The starting design is a 91-residue helical minibinder set against a MoaD/ThiS family protein from Actinomycetota.

Target: MIVVRLASALRTYADGAAHVEVDLPAPVTLRAVLDALDERHPAAGRRLRDEAGALRRHVNLFVGSDDARTLHGLDTVVSDGAEVAVFPAVSGG

Starting binder: GISEEELLELYEKHPNATPSEFAKLLKKQGKGLSDSQIEKLAMAVAFGIADAYEAMAKNGLPKGSAEDRKKLIKKFIAEYLRAEIAEMKAQ

The predicted pose of the binder on its target:
């Protein structure tokens, strides 16, 4: 079970959910996690990635306390029980 | 453990810390927190900051002062910290 936690600004696109549980056969990539999120909440998915599938520049994506962009981006591999956090960038992000 | 007040004080001393930097600072406090707890508290601070800025963008507020903005940011951080600390105590 992988948990995706959403800051308040994103929850309206996920039916108000503070978190979304993703049941994938870990280890999996963050891309696979976001694909599962897209399937359940397409509106949230459109806020996170552009049409090319790239993470939008104003979106922060973290695994634990580590910024995915400092790891392998969407190719970052996560384990069962991982905590993934998504929130908008500060100041116009 | 660590209290909401101690976490807010740490934020005030390091308002520009990234979540990773805040997690390292928190680990140095030696409060017996697991790595998972440290990560969740660091994210609670980050979520609070993000929500505060979103609220300011929507409400057009902050004329007032920089102090009013800081107070609002701390209020949002406190709400996330309270929820996280309560979850930790229920374990």
């Amino acid at each position: 079970m992988i948990v995706v936690r959403l800051a308040s600004a994103l929850r309206t696109y996920a039916d108000g959910a503070a978190h979304v549980e993703v049941d994938l056969p870990a280890p999996v990539t963050l891309r696979a996690v976001l694909d599962a999120l897209d399937e359940r909440h397409p509106a949230a998915g459109r806020r996170l990635r552009d049409e090319a599938g790239a993470l939008r520049r104003h979106v922060n994506l973290f695994v634990g306390s580590d910024d995915a962009r400092t790891l392998h981006g969407l190719d970052t591999v996560v384990s069962d029980g991982a905590e993934v956090a998504v929130f908008p960038a500060v100041s116009g992000g | 453990g660590i209290s909401e007040e101690e976490l807010l004080e740490l934020y005030e001393k390091h308002p520009n810390a990234t979540p990773s930097e805040f997690a390292k600072l928190l680990k140095k406090q030696g409060k017996g927190l697991s790595d998972s707890q440290i990560e969740k508290l660091a994210m609670a601070v980050a979520f609070g900051i993000a929500d505060a800025y979103e609220a300011m963008a929507k409400n057009g507020l902050p004329k007032g002062s920089a102090e009013d903005r800081k107070k609002l940011i701390k209020k949002f951080i406190a709400e996330y910290l309270r929820a996280e600390i309560a979850e930790m105590k229920a374990q």

The binder's third helix lies across the target's strands. Its Met43, Ala46, Phe47 and Ala50 surround target Phe87, and its Lys40 forms a salt bridge with target Glu83. From the second helix, Pro19 rests on target Phe62 and Ser20 makes a backbone-to-backbone hydrogen bond with target Ser65, while the fourth helix reaches target Arg5 and Ser8. All structures and outcomes here are computed predictions, not measurements.

Problem: What does Glu79Asn, in the binder's fourth helix, do to the starting design?

Solution: It is predicted to be neutral, so the start remains the running best. Neither side chain keeps contact with the target, which may be why losing the charge matters so little.

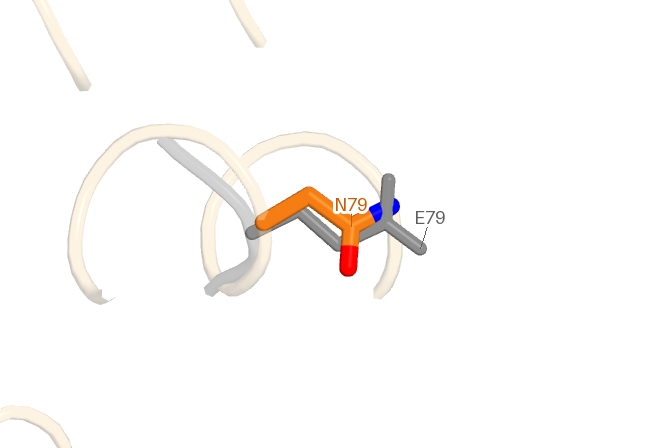
Glu79Asn is shown with the old side chain gray and the new one orange; target residues, blue in close-ups, are too distant to appear. The close-ups each come from a single predicted structure, whose polar contacts are dashed; the text goes by what most predictions agree on, which may be fewer bonds.

Problem: How does the design fare with Met43Ser/Tyr53Lys, both in the third helix?

Solution: It scores far below the running best. Binder Met43 lay against target Phe62, Ala85 and Phe87, and Tyr53 against target Val90, but the variant cannot be placed reliably. A small hydroxyl and a charged chain probably cover these nonpolar surfaces poorly, though the two effects cannot be separated.

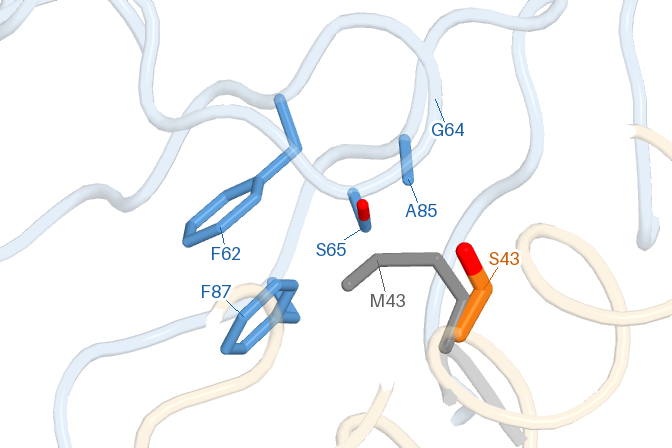
Met43Ser is laid onto the earlier pose, with target Phe62, Gly64, Ser65, Ala85 and Phe87.

Problem: What follows from Ser20His, in the second helix?

Solution: The design ranks about the same, and the edit is not kept. Histidine retains the backbone hydrogen bond with target Ser65, which needs no particular side chain. It adds a hydrogen bond to target Asp66, to no evident advantage.

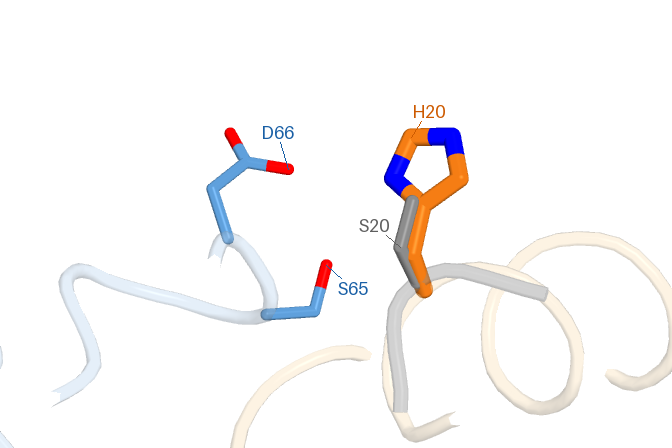
Ser20His appears beside target Ser65 and Asp66.

Problem: Gly1Ser/Glu54His alters the binder's first residue and its third helix. How does it compare?

Solution: It ranks better and becomes the running best. Binder position 1 has no lasting target contact, and His54 lies on target Ala9 as glutamate did. Binder Asp51 gains a hydrogen bond to target Ser8, Tyr80 moves its hydrogen bond from that serine's backbone to target Arg11, and Met43 leaves target Ala85. Removing a negative charge near binder Asp51 may help this polar network settle, but neither edit is tested alone.

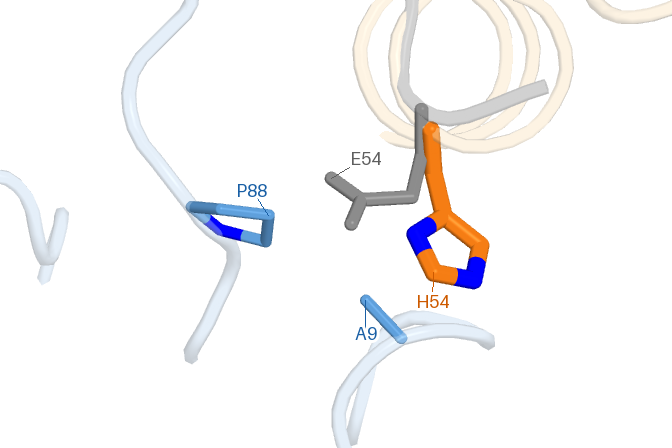
Glu54His is drawn with target Ala9 and Pro88.

Problem: With that pair in place, what does Glu39Asn in the third helix bring?

Solution: The score is essentially unchanged, and glutamate stays. Both side chains sit against target Gly64 and Ser65, and asparagine adds a hydrogen bond to the latter. Among other shifts, binder Asp51 loses a bond to target Ser8 while Tyr80 regains one to its backbone, so the changes may cancel.

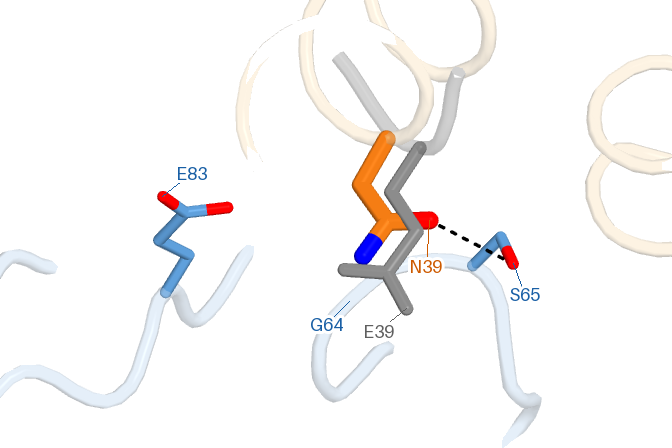
Glu39Asn is shown with target Gly64, Ser65 and Glu83.

Problem: How does the calculation treat Ala50Ile, further along the same helix?

Solution: It disfavors the edit. Alanine touches target Phe87, and isoleucine extends to target Pro88 and Val90 as well. More contact need not mean a better fit: a side chain that branches so near the backbone may crowd this spot.

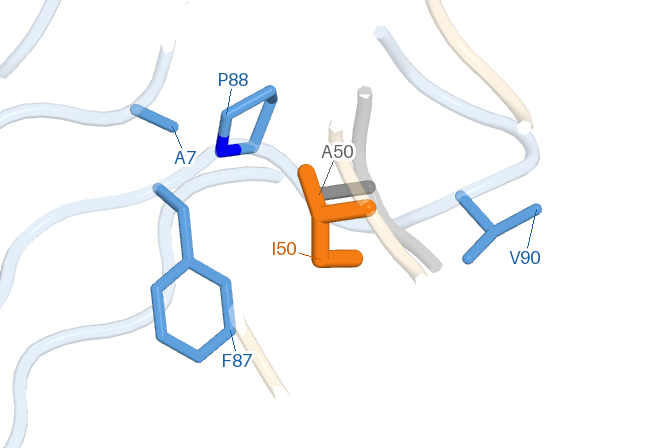
Ala50Ile appears among target Ala7, Phe87, Pro88 and Val90.

Problem: Phe47Tyr adds a hydroxyl to a ring in the third helix. What is the result?

Solution: The design ranks far worse. Binder Phe47 nestles among target Arg5, Leu6, Ala7, Ala85 and Phe87. Tyrosine hydrogen-bonds to the backbone of target Arg5 but loses touch with Leu6. The new bond probably cannot repay the cost of stripping water from the hydroxyl and fitting it into a largely nonpolar site.

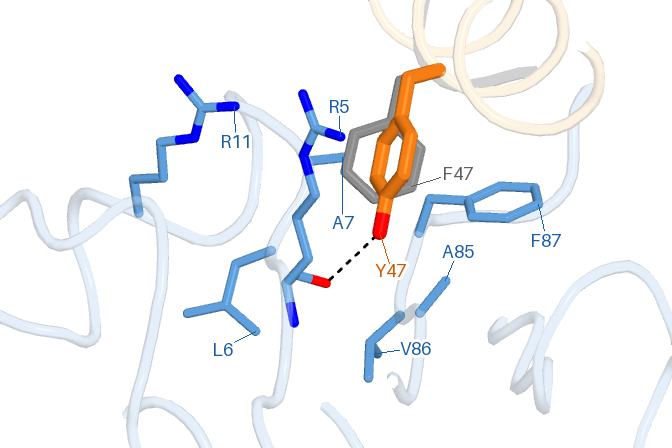
Phe47Tyr is drawn with target Arg5, Leu6, Ala7, Arg11, Ala85, Val86 and Phe87.

Problem: What about Phe47Met/Glu84Asp, in the third and fourth helices?

Solution: This pair scores below the running best. Methionine keeps most of the ring's partners but misses target Ala85, and binder Ala46 comes away from target Phe87. Aspartate preserves the salt bridge that binder Glu84 makes with target Arg5. Replacing a broad ring with a flexible chain seems the likelier cause, although the shorter acid may contribute.

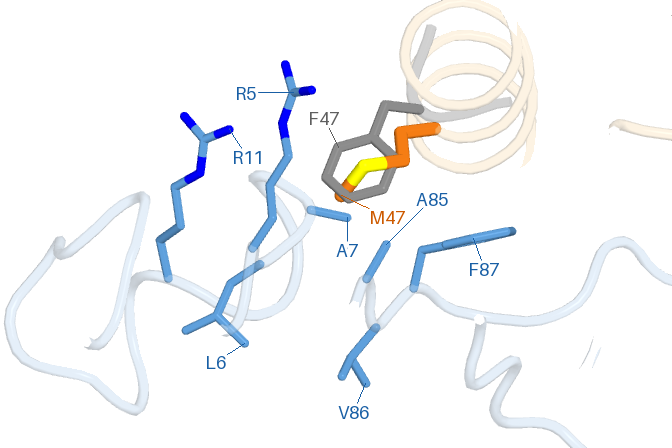
Phe47Met is shown amid target Arg5, Leu6, Ala7, Arg11, Ala85, Val86 and Phe87.

Problem: Where does Glu39Asp/Ala50Asn/Tyr53Leu, all in the third helix, place the design?

Solution: It ranks level with the running best, which stands. Binder Asp39 adds a hydrogen bond to target Ser65, Asn50 stays on target Phe87 while bonding to the backbone of Pro88, and Leu53 takes over the contact with target Val90. The new bonds may merely replace bonds to water, or gains and losses may offset each other.

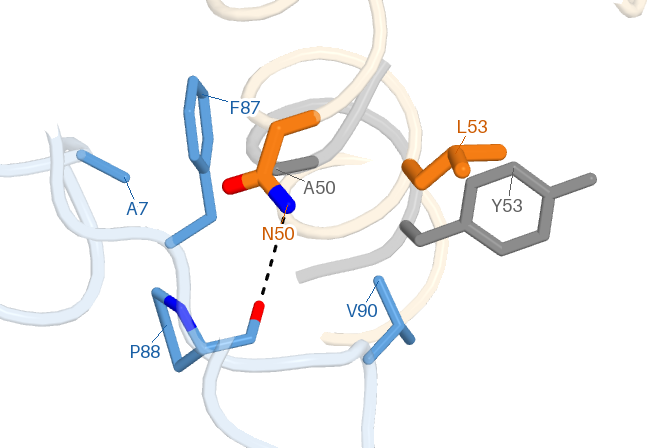
Ala50Asn and Tyr53Leu appear with target Ala7, Phe87, Pro88 and Val90.

Problem: What happens with Glu39Ser alone?

Solution: The edit is predicted to be beneficial and joins the running best. Glutamate lay against target Gly64 and Ser65, whereas serine touches only the glycine. Since asparagine also removed the charge and brought no gain, serine's small size may be what suits this target loop.

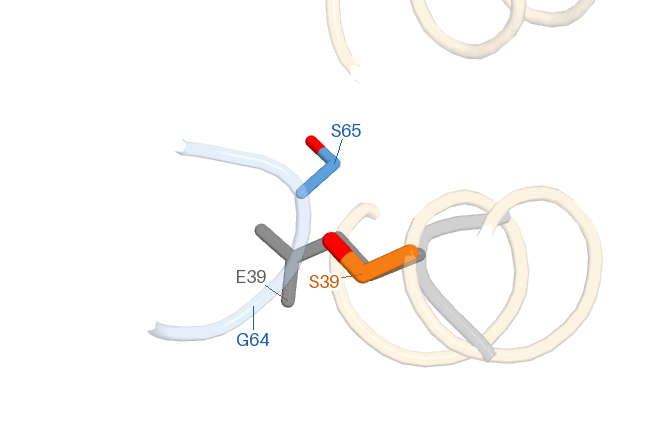
Glu39Ser is drawn beside target Gly64 and Ser65.

Problem: Ser36Lys/Ser65Pro changes the binder's third helix and one of its loops. How does it rank?

Solution: It ranks about the same, and neither edit is carried forward. Neither serine had a persistent target contact; the lysine only grazes target Gly81, and the proline finds no partner. Both positions appear peripheral.

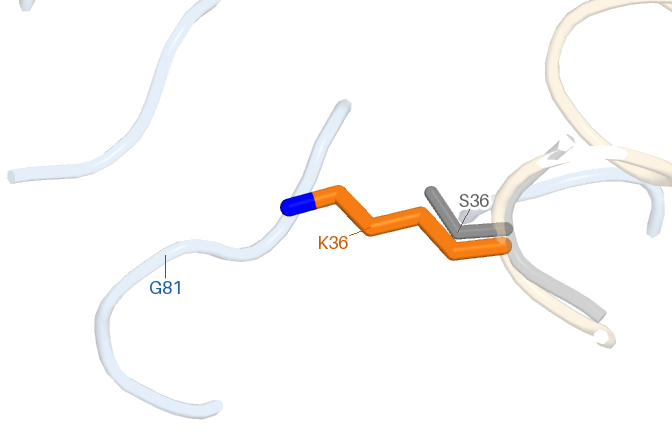
Ser36Lys is shown with target Gly81.

Problem: What is the effect of Leu72Val/Glu79Asn, in the fourth helix?

Solution: The pair is predicted to be neutral and is set aside. Neither position engages the target before or after, and the binder seems to tolerate the smaller nonpolar side chain.

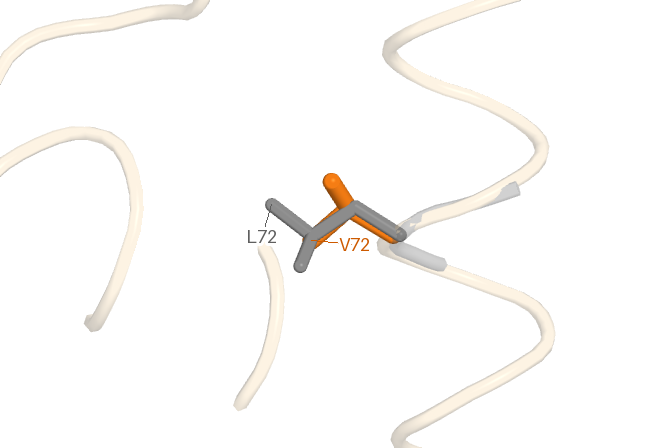
Leu72Val appears with no target residue near enough to draw.

Problem: How does Ser39Thr/Ala50Gly/Tyr80Ala, spanning the third and fourth helices, fare?

Solution: It is strongly disfavored by the calculation. Threonine still meets target Gly64, but glycine only brushes target Pro88, where alanine in the running best rests on both Phe87 and Pro88. Binder Ala80 cannot make tyrosine's hydrogen bond to target Arg11. Hydrogen bonds from binder Ser20 to target Ser65 and from binder Asp51 to target Ser8 also go, though Asp51 finds the backbone of target Ala9. Glycine may loosen the helix too, but no single edit can be blamed.

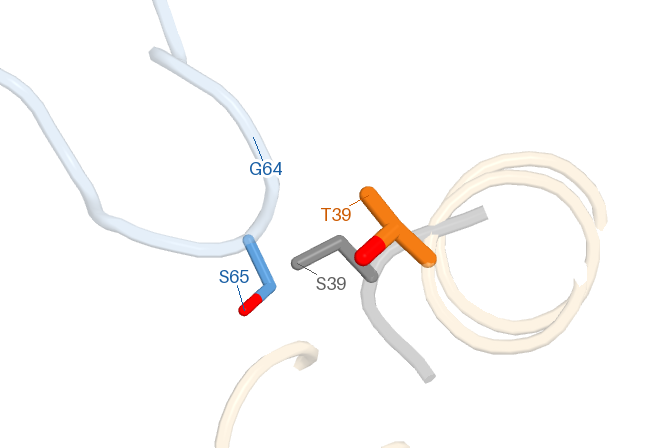
Ser39Thr is drawn with target Gly64 and Ser65.

Problem: What does Phe47Tyr do now that the binder carries Ser39?

Solution: Again the design scores far below the running best. Tyrosine once more gains a bond to the backbone of target Arg5 and gives up target Leu6. The repeat strengthens the inference that the site itself accommodates the hydroxyl poorly.

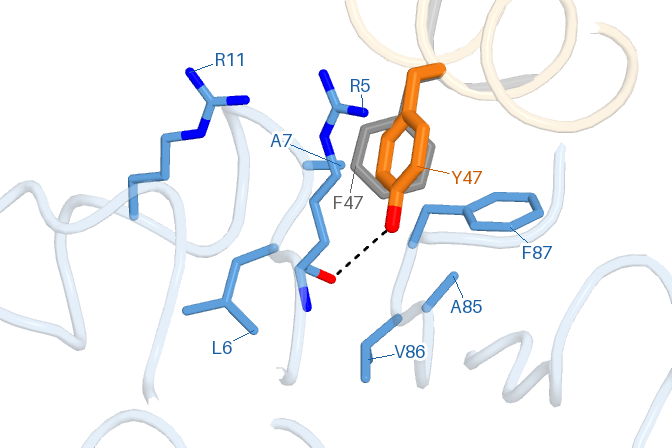
Phe47Tyr appears among target Arg5, Leu6, Ala7, Arg11, Ala85, Val86 and Phe87.

Problem: Lys63Gly/Glu79Asn/Met88Ile alters a binder loop and the fourth helix. What comes of it?

Solution: The design scores above the running best and replaces it. None of these positions holds a target contact in either form, so the contacts do not explain the gain. Glu79Asn was neutral earlier, which points toward the other edits or the combination.

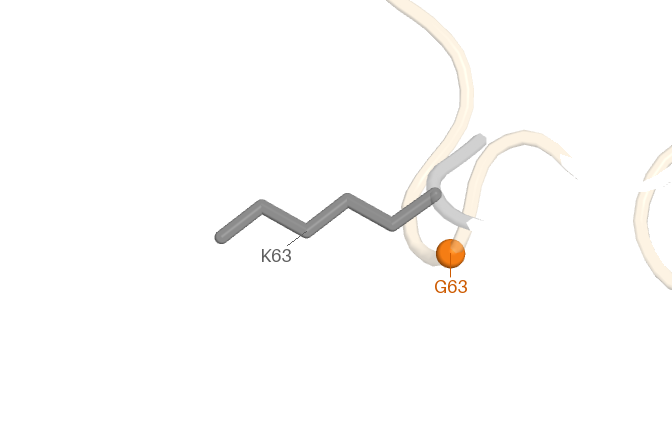
Lys63Gly is shown with no target residue within drawing distance.

Problem: How does Lys40Tyr/Tyr53Glu, in the third helix, compare with that design?

Solution: It is predicted to be severely deleterious, and no dependable binding arrangement emerges. Binder Lys40 paired with target Glu83, a salt bridge that tyrosine cannot form. Binder Tyr53 covered target Val90, a poor partner for a carboxylate. Either change, or both, could be responsible.

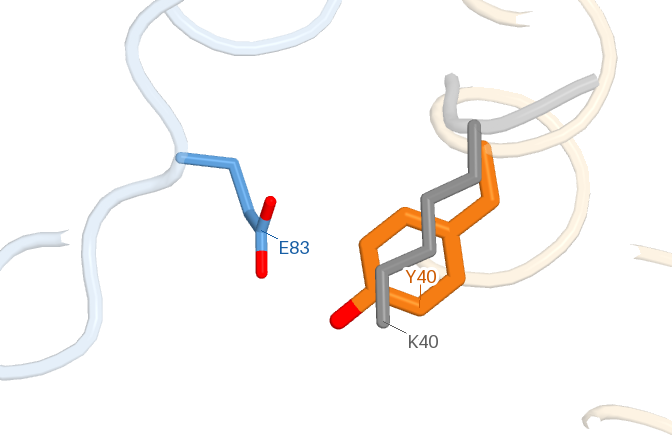
Lys40Tyr is laid onto the earlier pose beside target Glu83.

Problem: Tyr80Phe takes a hydroxyl off a ring in the fourth helix. What follows?

Solution: The design ranks worse, so tyrosine stays. Phenylalanine leans on target Arg5 but forfeits the hydrogen bond to target Arg11. The hydroxyl seems to earn its place here, perhaps because an arginine side chain is a flexible, polar partner.

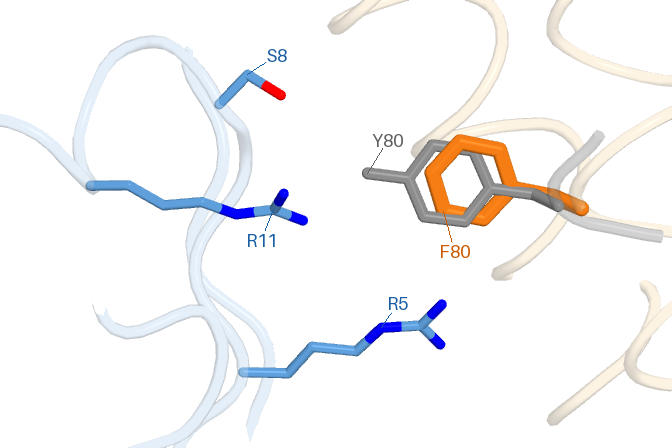
Tyr80Phe is drawn with target Arg5, Ser8 and Arg11.

Problem: What does Glu4Val, in the first helix, change?

Solution: The calculation shows no real preference, and the edit is not kept. Neither glutamate nor valine has a steady partner on the target.

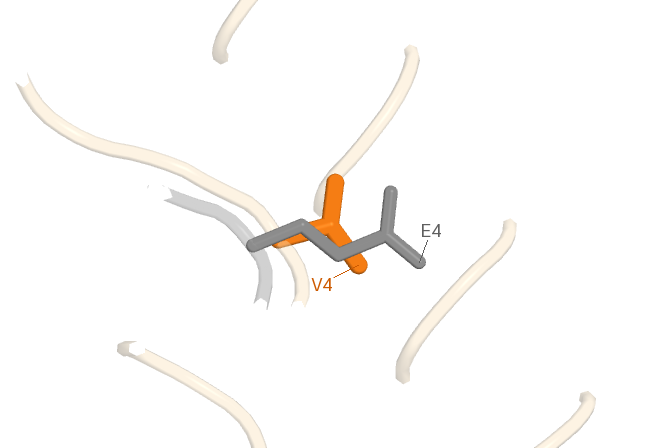
Glu4Val appears without any target residue close enough to show.

The best design overall carries Gly1Ser/Glu39Ser/Glu54His/Lys63Gly/Glu79Asn/Met88Ile. It ranks far better than the start, and its interface is predicted with confidence.

Final binder: SISEEELLELYEKHPNATPSEFAKLLKKQGKGLSDSQISKLAMAVAFGIADAYHAMAKNGLPGGSAEDRKKLIKKFIANYLRAEIAEIKAQ

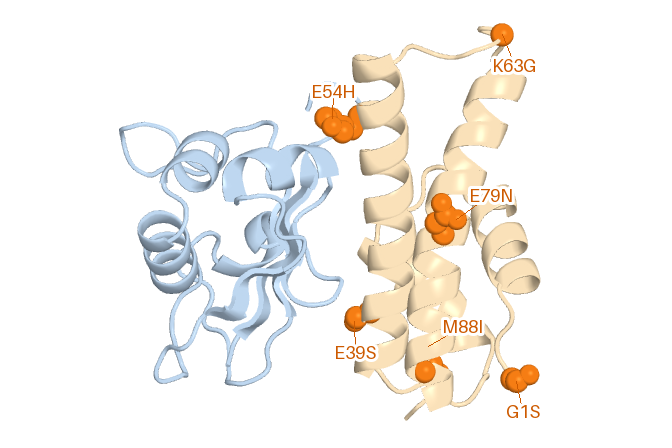
The whole final complex is shown with the target pale blue, the binder pale orange and the side chains that differ from the start as orange spheres.

Against this target, the predictions favor a nonpolar face on the binder's third helix. Phenylalanine at 47 fills the site between target Arg5, Leu6, Ala7, Ala85 and Phe87, methionine at 43 spans target Phe62 and Phe87, and alanines at 46 and 50 lie close against the latter ring. Binder position 53 appears to need nonpolar bulk over target Val90, from tyrosine or perhaps leucine, although 43 and 53 change only alongside other edits.

Around that core, the favored design has a small serine at 39 beside target Gly64, histidine at 54 by target Ser8 and Ala9, and Pro19 on target Phe62. Its polar links run from binder Ser20 to the backbone of target Ser65, Asp51 to target Ser8, and Tyr80 to target Arg11, with salt bridges from Lys40 to target Glu83 and Glu84 to target Arg5.

The predictions argue against tyrosine at binder position 47, isoleucine at 50 and removal of the hydroxyl at 80. Less certainly, since the edits come in groups, they disfavor tyrosine at 40, serine at 43, methionine at 47, glycine at 50 and a charge at 53. They give little reward for extra hydrogen bonds as such, and favor keeping the close fit of the nonpolar core.